How does a small antibody domain hold on to a surface where greasy side chains lie right beside polar loops and charges of both signs? It has to cover the hydrocarbon without stranding polar groups away from water. That was the problem posed by this site on DNA polymerase V, whose sequence here may represent a single domain.

The target sequence: MPRQPDIRAAFIAAIQQNPKGYLCLHTDKFIAELQERHWHFSQTDANSWIERYQPDFADKTTNGSENRYWILRNMGRIF

The starting nanobody (VHH): EVQLVESGGGLVQPGGSLTLSCAASGFTFEPWLEAWYRQAPGKKRELVAGILLDGNILYMDSVKGRFTISRDNAKNSVYLQMNSLRAEDTAVYYCAALAFDRRDSMYWGQGTLVTVSS

A model of the two together, with the target as the first chain:
């Protein structure tokens, strides 16, 4: 079992900025960064980790893929 | 009690410069994202610039080359140097931070108004 700091490092490395300026990532990029650190997560495990530990990232996937598209919400409320 | 306090906003002419400051207090955890966001009237809040814990710095495309984000760890402060300001940069600017060990909640300041007008 990887330790949380190792998983967090992979998560940070997977973050990108989309053309609209949101911080975002795809699940498979997170998995690839974990694999660079010698940890193998399934899509199920990676998505479950994001759901549990990154509640400010919203699942904005439109096609039902488990390579989910996660976007950091820029605020807790819509103005 | 985590607090983020922005300062340095004001009225400036197009082409002018401003430096925004964000003083952080009350953190018991190292933030992994420190960022500036802005919100213009009637628009969604958008990321302007950010510093990730791994050292990566991000800018929105329209501010690249004009804005510089930086951190002073001794003062626990984050700065946004804004140069070559345009009317489109008029917004309330918010400091934000996200730390892992506080249930990964994003913290926001109250905002500082920047107005770019002739």
């Amino acid at each position: 079992m990887p330790r949380q700091p190792d998983i967090r490092a992979a998560f940070i490395a997977a973050i990108q900025q989309n053309p609209k300026g949101y911080l975002c990532l795809h699940t498979d990029k997170f998995i690839a960064e974990l694999q660079e650190r010698h940890w193998h997560f399934s899509q199920t495990d990676a998505n479950s980790w994001i759901e549990r530990y990154q509640p400010d990232f919203a699942d904005k996937t439109t096609n039902g893929s488990e390579n989910r598209y996660w976007i950091l919400r820029n605020m807790g409320r819509i103005f | 009690e985590v607090q983020l306090v922005e300062s340095g906003g004001g009225l400036v002419q197009p082409g002018g410069s401003l430096t925004l400051s964000c003083a952080a207090s009350g953190f018991t955890f190292e933030p992994w994202l420190e960022a500036w966001y802005r919100q213009a009237p009637g628009k969604k809040r958008e990321l302007v610039a950010g510093i990730l814990l791994d050292g990566n710095i991000l800018y929105m495309d329209s501010v690249k080359g004009r804005f510089t984000i930086s951190r002073d760890n001794a003062k626990n402060s984050v700065y946004l140097q804004m140069n070559s300001l345009r009317a489109e940069d008029t917004a309330v600017y918010y400091c934000a931070a996200l730390a892992f060990d506080r249930r990964d909640s994003m913290y926001w300041g109250q905002g500082t108004l920047v107005t770019v007008s002739s």

Every structure and effect on binding described here was inferred by computation, and none was measured. Residues are numbered sequentially along each chain, without an antibody numbering scheme.

At the outset, all three binding loops, CDR1 to CDR3, converged on the target's helical Ile12, while the framework met its Leu23, Asn74 and Met75. In each step, a script changed the best design so far, called the parent.

## Step 1: Phe100Leu

With Phe100Leu in CDR3, predicted affinity fell, and the parent stayed. The phenyl ring had rested against the target's Arg8 and Ile12, whereas the variant could not be placed reliably. Leucine perhaps offered too little surface to cover that stretch of helix.

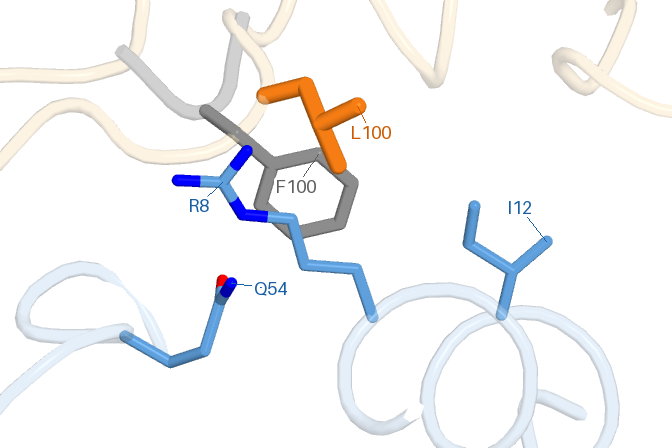
Phe100Leu is laid onto the parent's pose, with the old side chain in gray, the new one in orange, and target Arg8, Ile12 and Gln54 in blue. The close-ups each come from a single predicted structure, whose polar contacts are dashed; a bond that most other predictions lack is treated as absent in the text.

## Step 2: Ala99Val

Ala99Val, also in CDR3, was predicted to be advantageous and was kept. Neither side chain touched the target consistently, but the neighbors shifted. Binder Leu98 reached target Leu72, Phe100 reached target Gln54, and Ser105 hydrogen-bonded to target Asp56, while Met106 lost its backbone bond to that aspartate and Trp108 left target Asn74 and Met75. The branched valine may have acted by reshaping the loop.

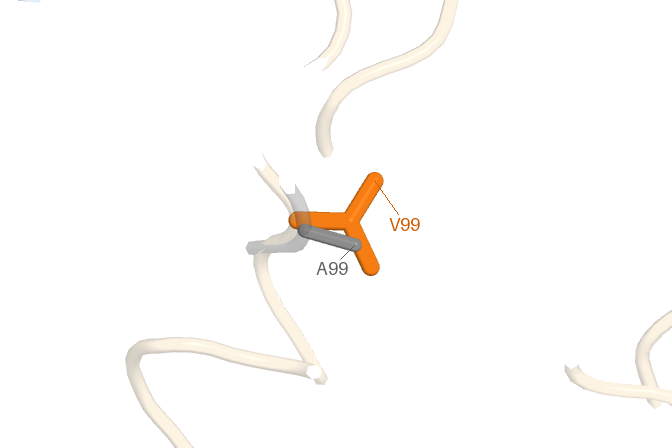
Ala99Val is shown with no target residue close enough to draw.

## Step 3: Trp32Phe

The CDR1 change Trp32Phe was predicted to be severely damaging and was discarded. Tryptophan had lain against the target's hydrophobic Ile12, Ile15 and Phe57. With the smaller ring, no dependable binding arrangement emerged, suggesting that this parent relied on the indole's bulk.

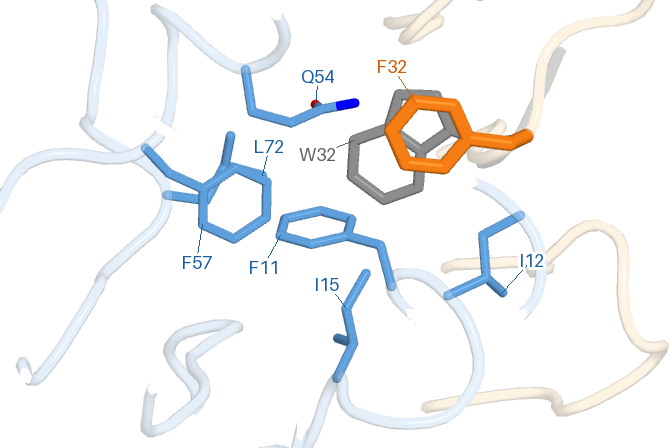
Trp32Phe appears among target Phe11, Ile12, Ile15 and Phe57.

## Step 4: Leu53His and Phe100Tyr

Leu53His in CDR2, together with Phe100Tyr in CDR3, was far inferior by the score, so neither was kept. Both original residues had touched target Ile12, and the variant's placement was uncertain. Adding polar groups around a hydrocarbon side chain was plausibly costly, though the two effects could not be separated.

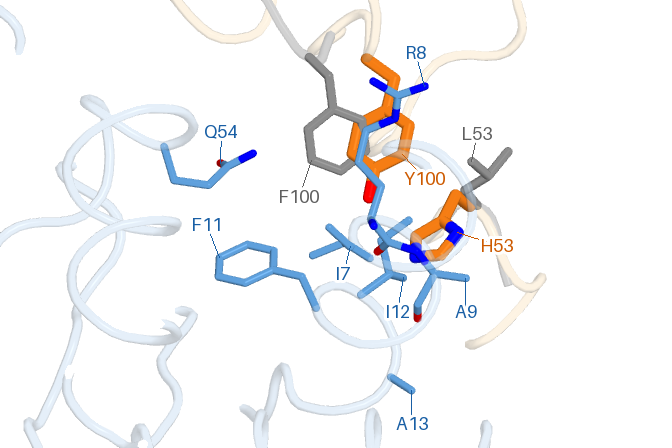
Leu53His and Phe100Tyr are overlaid on the parent's pose beside target Arg8, Phe11, Ile12 and Gln54.

## Step 5: Leu58Phe

After Leu58Phe in CDR2, predicted affinity rose sharply, and this design became the parent. Leucine had reached only the target's Leu23. Phenylalanine kept that contact and spread across target Ile15, Gln16 and Gln17, probably because a broad, flat ring could cover more of this strand region. Binder Trp32 also gained target Phe11, and Leu52 gained target Ile15.

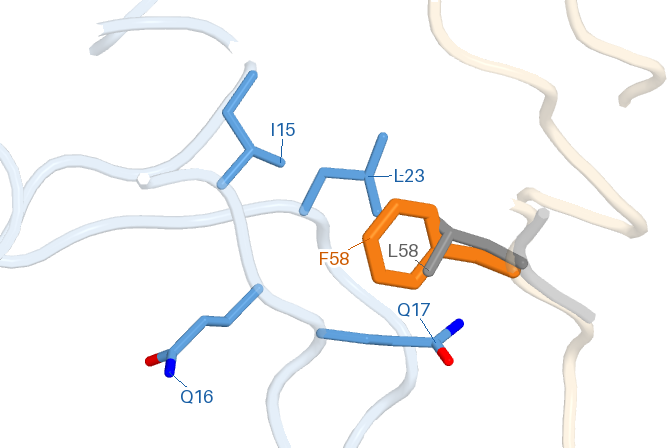
Leu58Phe faces target Ile15, Gln16, Gln17 and Leu23.

## Step 6: Asn56Leu and Leu98Ala

A variant with Asn56Leu in CDR2 and Leu98Ala in CDR3 was predicted to bind much more weakly and was dropped. Binder Asn56 had lacked a steady partner, while Leu98 had leaned on target Leu72. No trustworthy complex was obtained. Trimming that hydrophobic contact was one possible cause, but the new CDR2 leucine could also have contributed.

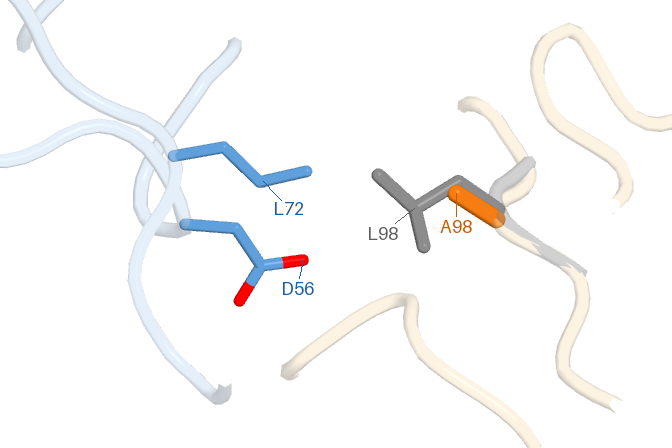
Leu98Ala is shown near target Asp56 and Leu72.

## Step 7: Met106Asp

Met106Asp in CDR3 was predicted to be damaging, and the parent stood. Methionine had only grazed target Asp56 and Arg73. Its replacement put a negative charge near that aspartate, presumably causing repulsion. Other contacts rearranged too, with binder Phe58 losing target Ile15 and Gln16.

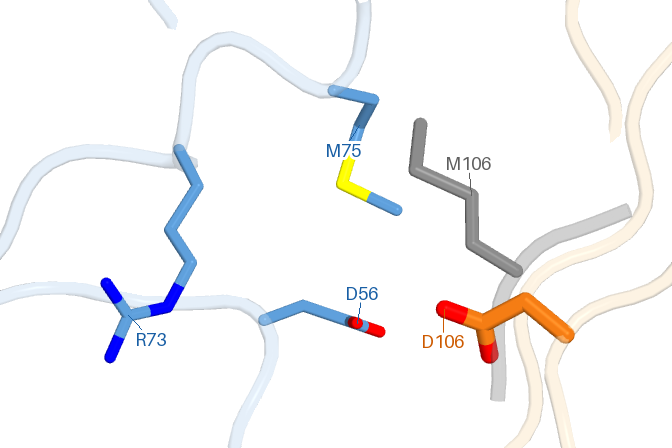
Met106Asp appears with target Asp56, Arg73 and Met75.

## Step 8: Ile57Thr

Ile57Thr in CDR2 was inferior by the score and was set aside. Neither residue had a lasting target contact, although binder Trp32 lost touch with target Phe11. The local contacts did not explain the result.

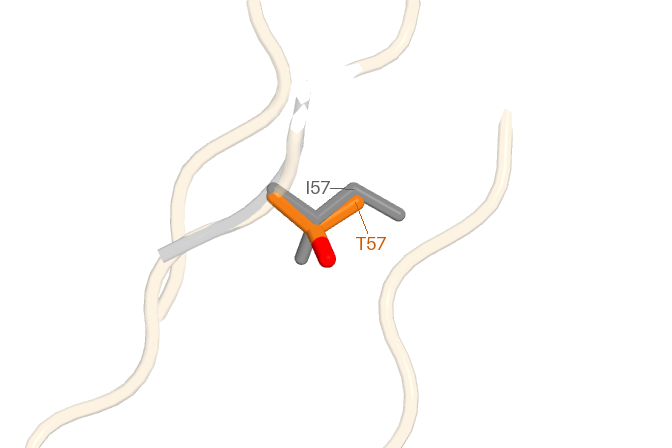
Ile57Thr is shown with no target residue within drawing distance.

## Step 9: Trp32Phe and Asp101Ser

When Trp32Phe in CDR1 came with Asp101Ser in CDR3, the design was predicted to bind more tightly, and both changes were carried forward. Phe32 kept target Phe11 and Ile12, gave up Ile15 and Phe57, and picked up Gln54. Where Asp101 had made no steady contact, Ser101 formed a hydrogen bond with target Tyr53, backbone to backbone. Binder Leu98 and Val99 also engaged target Gln54, and Phe100 reached target Phe11.

Why had Trp32Phe fared so differently in step 3? Serine may have let CDR3 settle closer, or Phe58, acquired in between, may have covered target Ile15 in the indole's place. Neither of the paired changes could be credited alone.

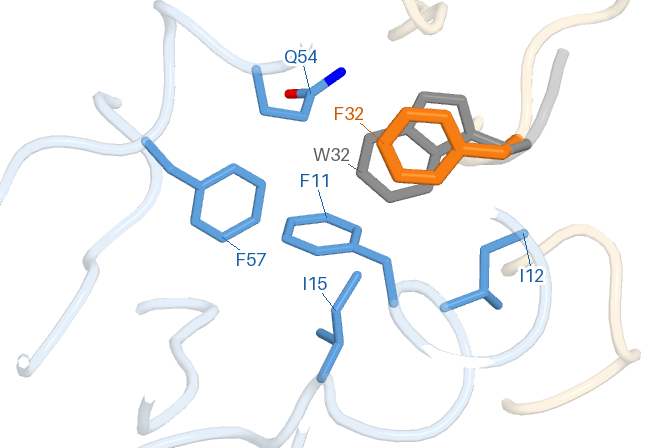
Trp32Phe is drawn with target Phe11, Ile12, Ile15, Gln54 and Phe57.

## Step 10: Asn56Arg and Leu98Tyr

With Asn56Arg in CDR2 and Leu98Tyr in CDR3, predicted affinity fell, and the pair was rejected. Unlike the asparagine, arginine hydrogen-bonded to the target backbone at Ile12, Ala13 and Ile15. Tyrosine kept target Leu72, traded Gln54 for Asp56, and bonded to the backbone of Arg73, while binder Met106 lost target Leu72. Extra hydrogen bonds evidently did not guarantee an improvement.

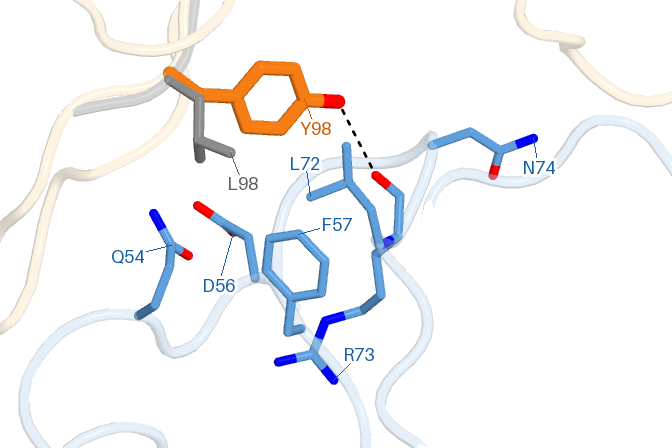
Leu98Tyr sits beside target Gln54, Asp56, Leu72 and Arg73.

## Step 11: Tyr59Gln

The CDR2 variant Tyr59Gln was predicted to bind more weakly and went no further. The backbone hydrogen bond between Tyr59 and target Gln17 gave way to a glancing contact. The ring may have helped hold this segment in position.

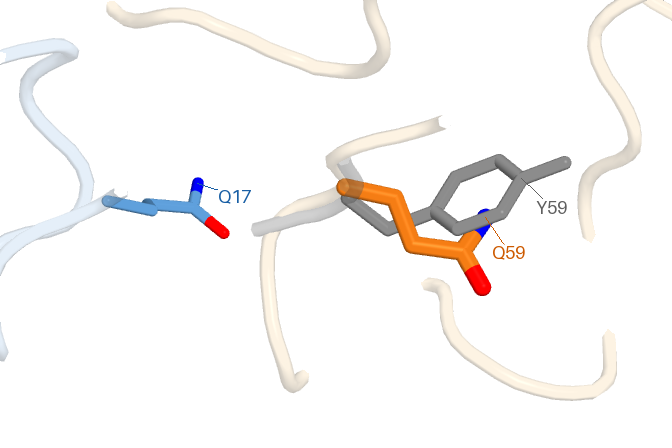
Tyr59Gln is shown next to target Gln17.

## Step 12: Ser101Val and Ser105Asn

Ser101Val and Ser105Asn, both in CDR3, were jointly predicted to be damaging, so the serines stayed. Valine lost the bond to target Tyr53. Asn105 bonded to that tyrosine's backbone instead, but abandoned target Pro55 and Asp56, and binder Leu98 and Val99 let go of target Gln54. Larger side chains may have disturbed the loop's fit at either position.

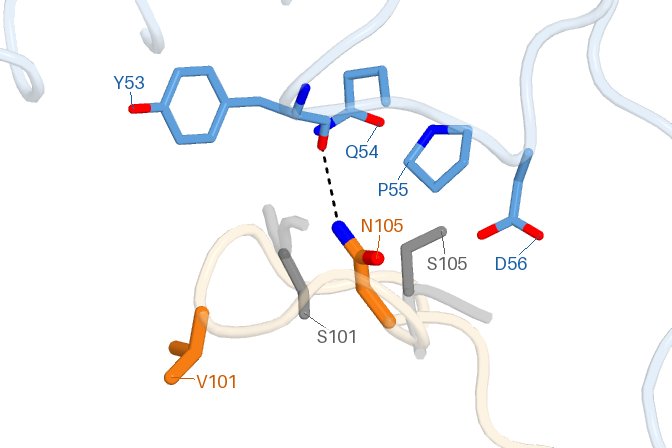
Ser101Val and Ser105Asn appear along target Tyr53, Gln54, Pro55 and Asp56.

## Step 13: Tyr59Phe

Tyr59Phe in CDR2 was predicted to be tolerated, with no clear gain, and the parent was retained. The backbone bond to target Gln17 survived. Set against the glutamine variant, this suggested that the aromatic ring mattered and its hydroxyl was dispensable.

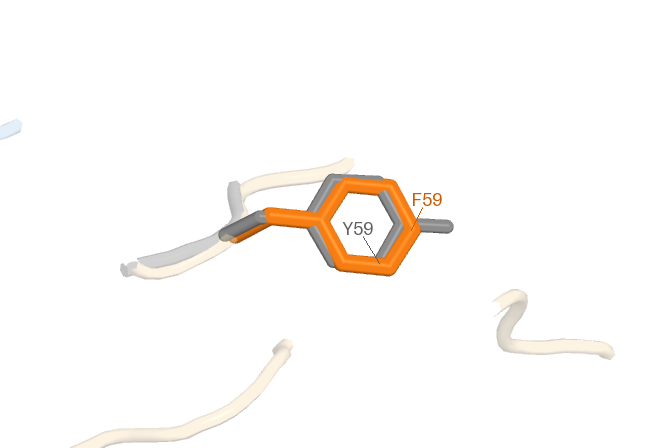
Tyr59Phe is shown without target residues, none being near enough to draw.

## Step 14: Met106Asp

Met106Asp, tried in CDR3 of the newer parent, was again inferior by the score and was discarded. This time methionine had lain against target Asp56 and Leu72, with a backbone bond to the former. Aspartate lost that bond and the leucine contact while staying near the target's carboxylate, again consistent with repulsion.

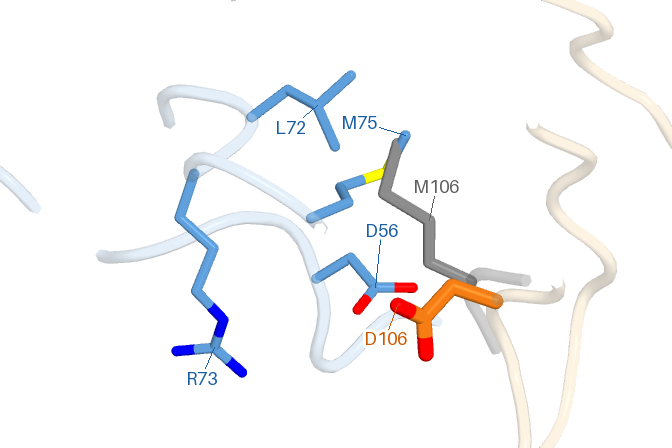
Met106Asp is drawn with target Asp56, Leu72, Arg73 and Met75.

## Step 15: Asn56Arg

Asn56Arg alone left predicted affinity essentially unchanged and was not adopted. This previously unengaged CDR2 position again bonded to the target backbone at Ile12, Ala13 and Ile15. Those bonds perhaps only repaid the cost of ordering and dehydrating a long, charged side chain. The result pointed to Leu98Tyr as the likely liability in step 10.

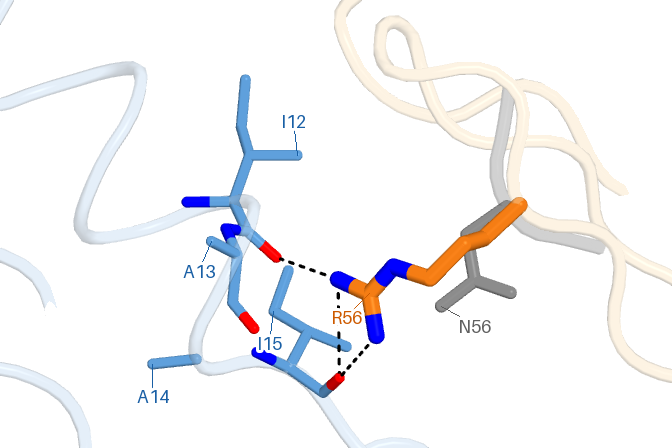
Asn56Arg lies beside target Ile12, Ala13, Ala14 and Ile15.

## Step 16: Arg102Met and Arg103Gln

The CDR3 pair Arg102Met and Arg103Gln scored about level with the parent, which remained in place. Methionine kept the contacts with target Arg52 and Tyr53 while removing a positive charge near that arginine. Glutamine lost a backbone bond to target Arg77 and merely brushed Pro55. A gain and a loss may have cancelled, or neither may have mattered much.

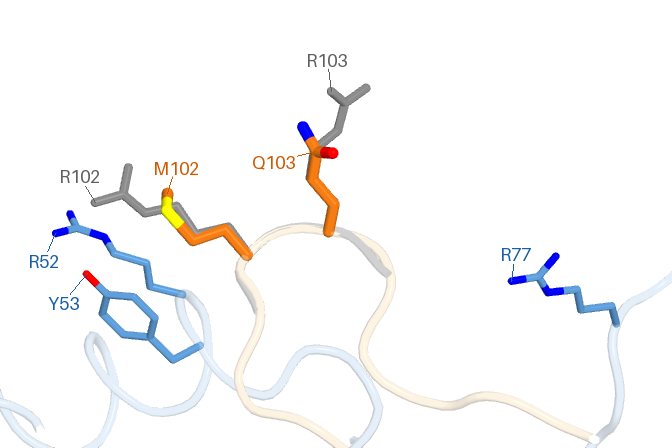
Arg102Met and Arg103Gln appear with target Arg52, Tyr53 and Arg77.

## Step 17: Asp104Ile

Following Asp104Ile in CDR3, predicted affinity fell steeply, and the change was rejected. Aspartate had formed a salt bridge with target Arg77, which isoleucine could not supply. The variant had no well-defined position on the target, suggesting that the charge pair had helped anchor the loop.

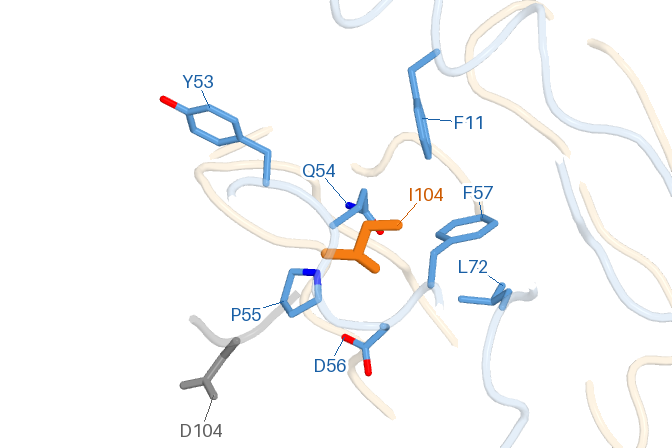
Asp104Ile is superimposed on the parent's pose near target Tyr53, Gln54, Pro55 and Asp56.

## Step 18: Phe58Met and Leu98Arg

Combining Phe58Met in CDR2 with Leu98Arg in CDR3 was predicted to be highly damaging, and neither was kept. Methionine lost the ring's contact with target Ile15. Arginine gained a salt bridge to target Asp56 and a hydrogen bond to Gln54, but binder Phe32 lost target Phe11 and Gln54, and Val99 lost its backbone bond. The new polar contacts apparently could not offset the disturbed fit, though each change's share was unknown.

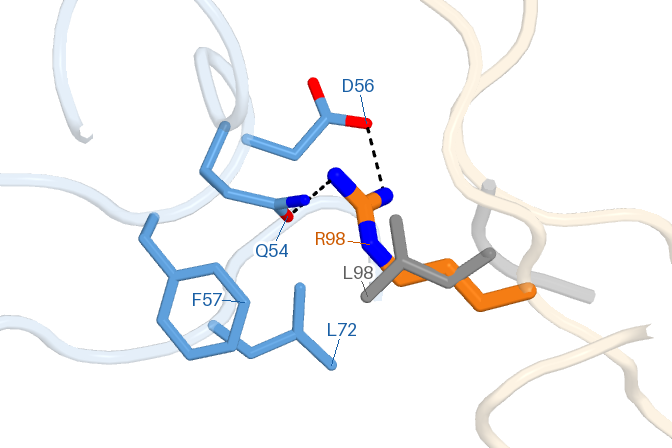
Leu98Arg is shown among target Gln54, Asp56, Phe57 and Leu72.

## Step 19: Tyr59Ser and Val99Asn

With Tyr59Ser in CDR2 and Val99Asn in CDR3, the design was predicted to bind far more weakly and was dropped. The original residues had made backbone bonds to target Gln17 and Gln54, respectively, and the variant could not be positioned with confidence. Losing the ring, the branched valine, or both may have loosened those segments.

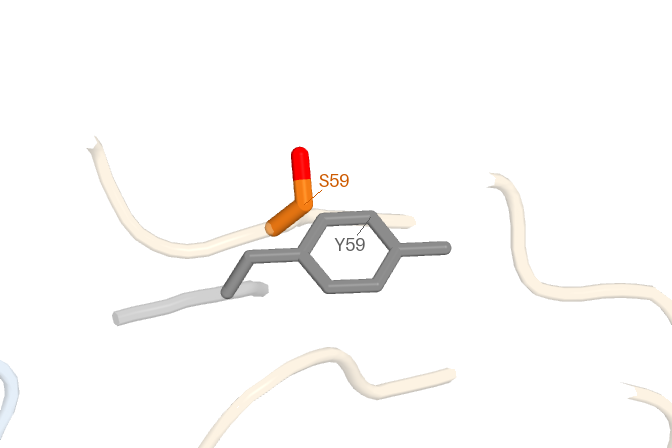
Tyr59Ser appears with no target residue close enough to include.

## What this target wanted

The best design came from step 9. It carried Trp32Phe, Leu58Phe, Ala99Val and Asp101Ser, had a confidently modelled interface, and was far superior to the start by the score.

Its sequence: EVQLVESGGGLVQPGGSLTLSCAASGFTFEPFLEAWYRQAPGKKRELVAGILLDGNIFYMDSVKGRFTISRDNAKNSVYLQMNSLRAEDTAVYYCAALVFSRRDSMYWGQGTLVTVSS

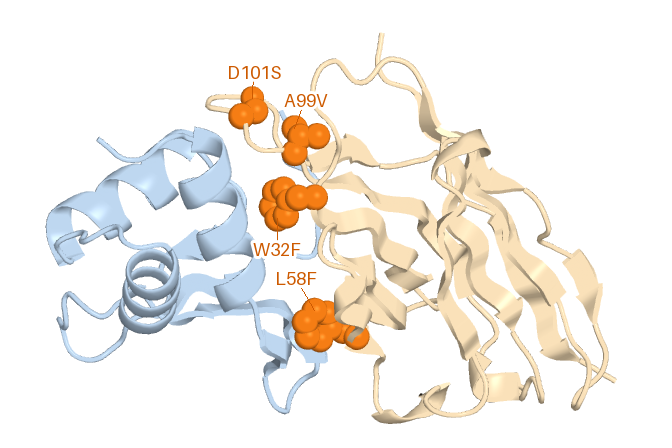
The whole final complex shows the target in pale blue and the binder in pale orange, with side chains that differ from the start as orange spheres.

The predictions favored broad hydrophobic cover over the target's Phe11, Ile12, Ile15 and Leu23. The binder supplied it with phenylalanines at 58 and 100, an aromatic at 32 whose acceptable size depended on context, and surrounding leucines. Its unchanged framework continued to meet target Asn74 and Met75. An aromatic ring at binder position 59, isoleucine at 57 and valine at 99 were preferred too, probably for supporting the loops.

Along the target's Tyr53 to Asp56, the predictions favored a closely fitted CDR3, with leucine at 98, small serines at 101 and 105, uncharged methionine at 106, and aspartate at 104 to pair with target Arg77. Binder positions 102 and 103 appeared more forgiving. The things to avoid were a negative charge beside target Asp56, added polarity around target Ile12, and new hydrogen bonds or salt bridges bought at the expense of existing packing.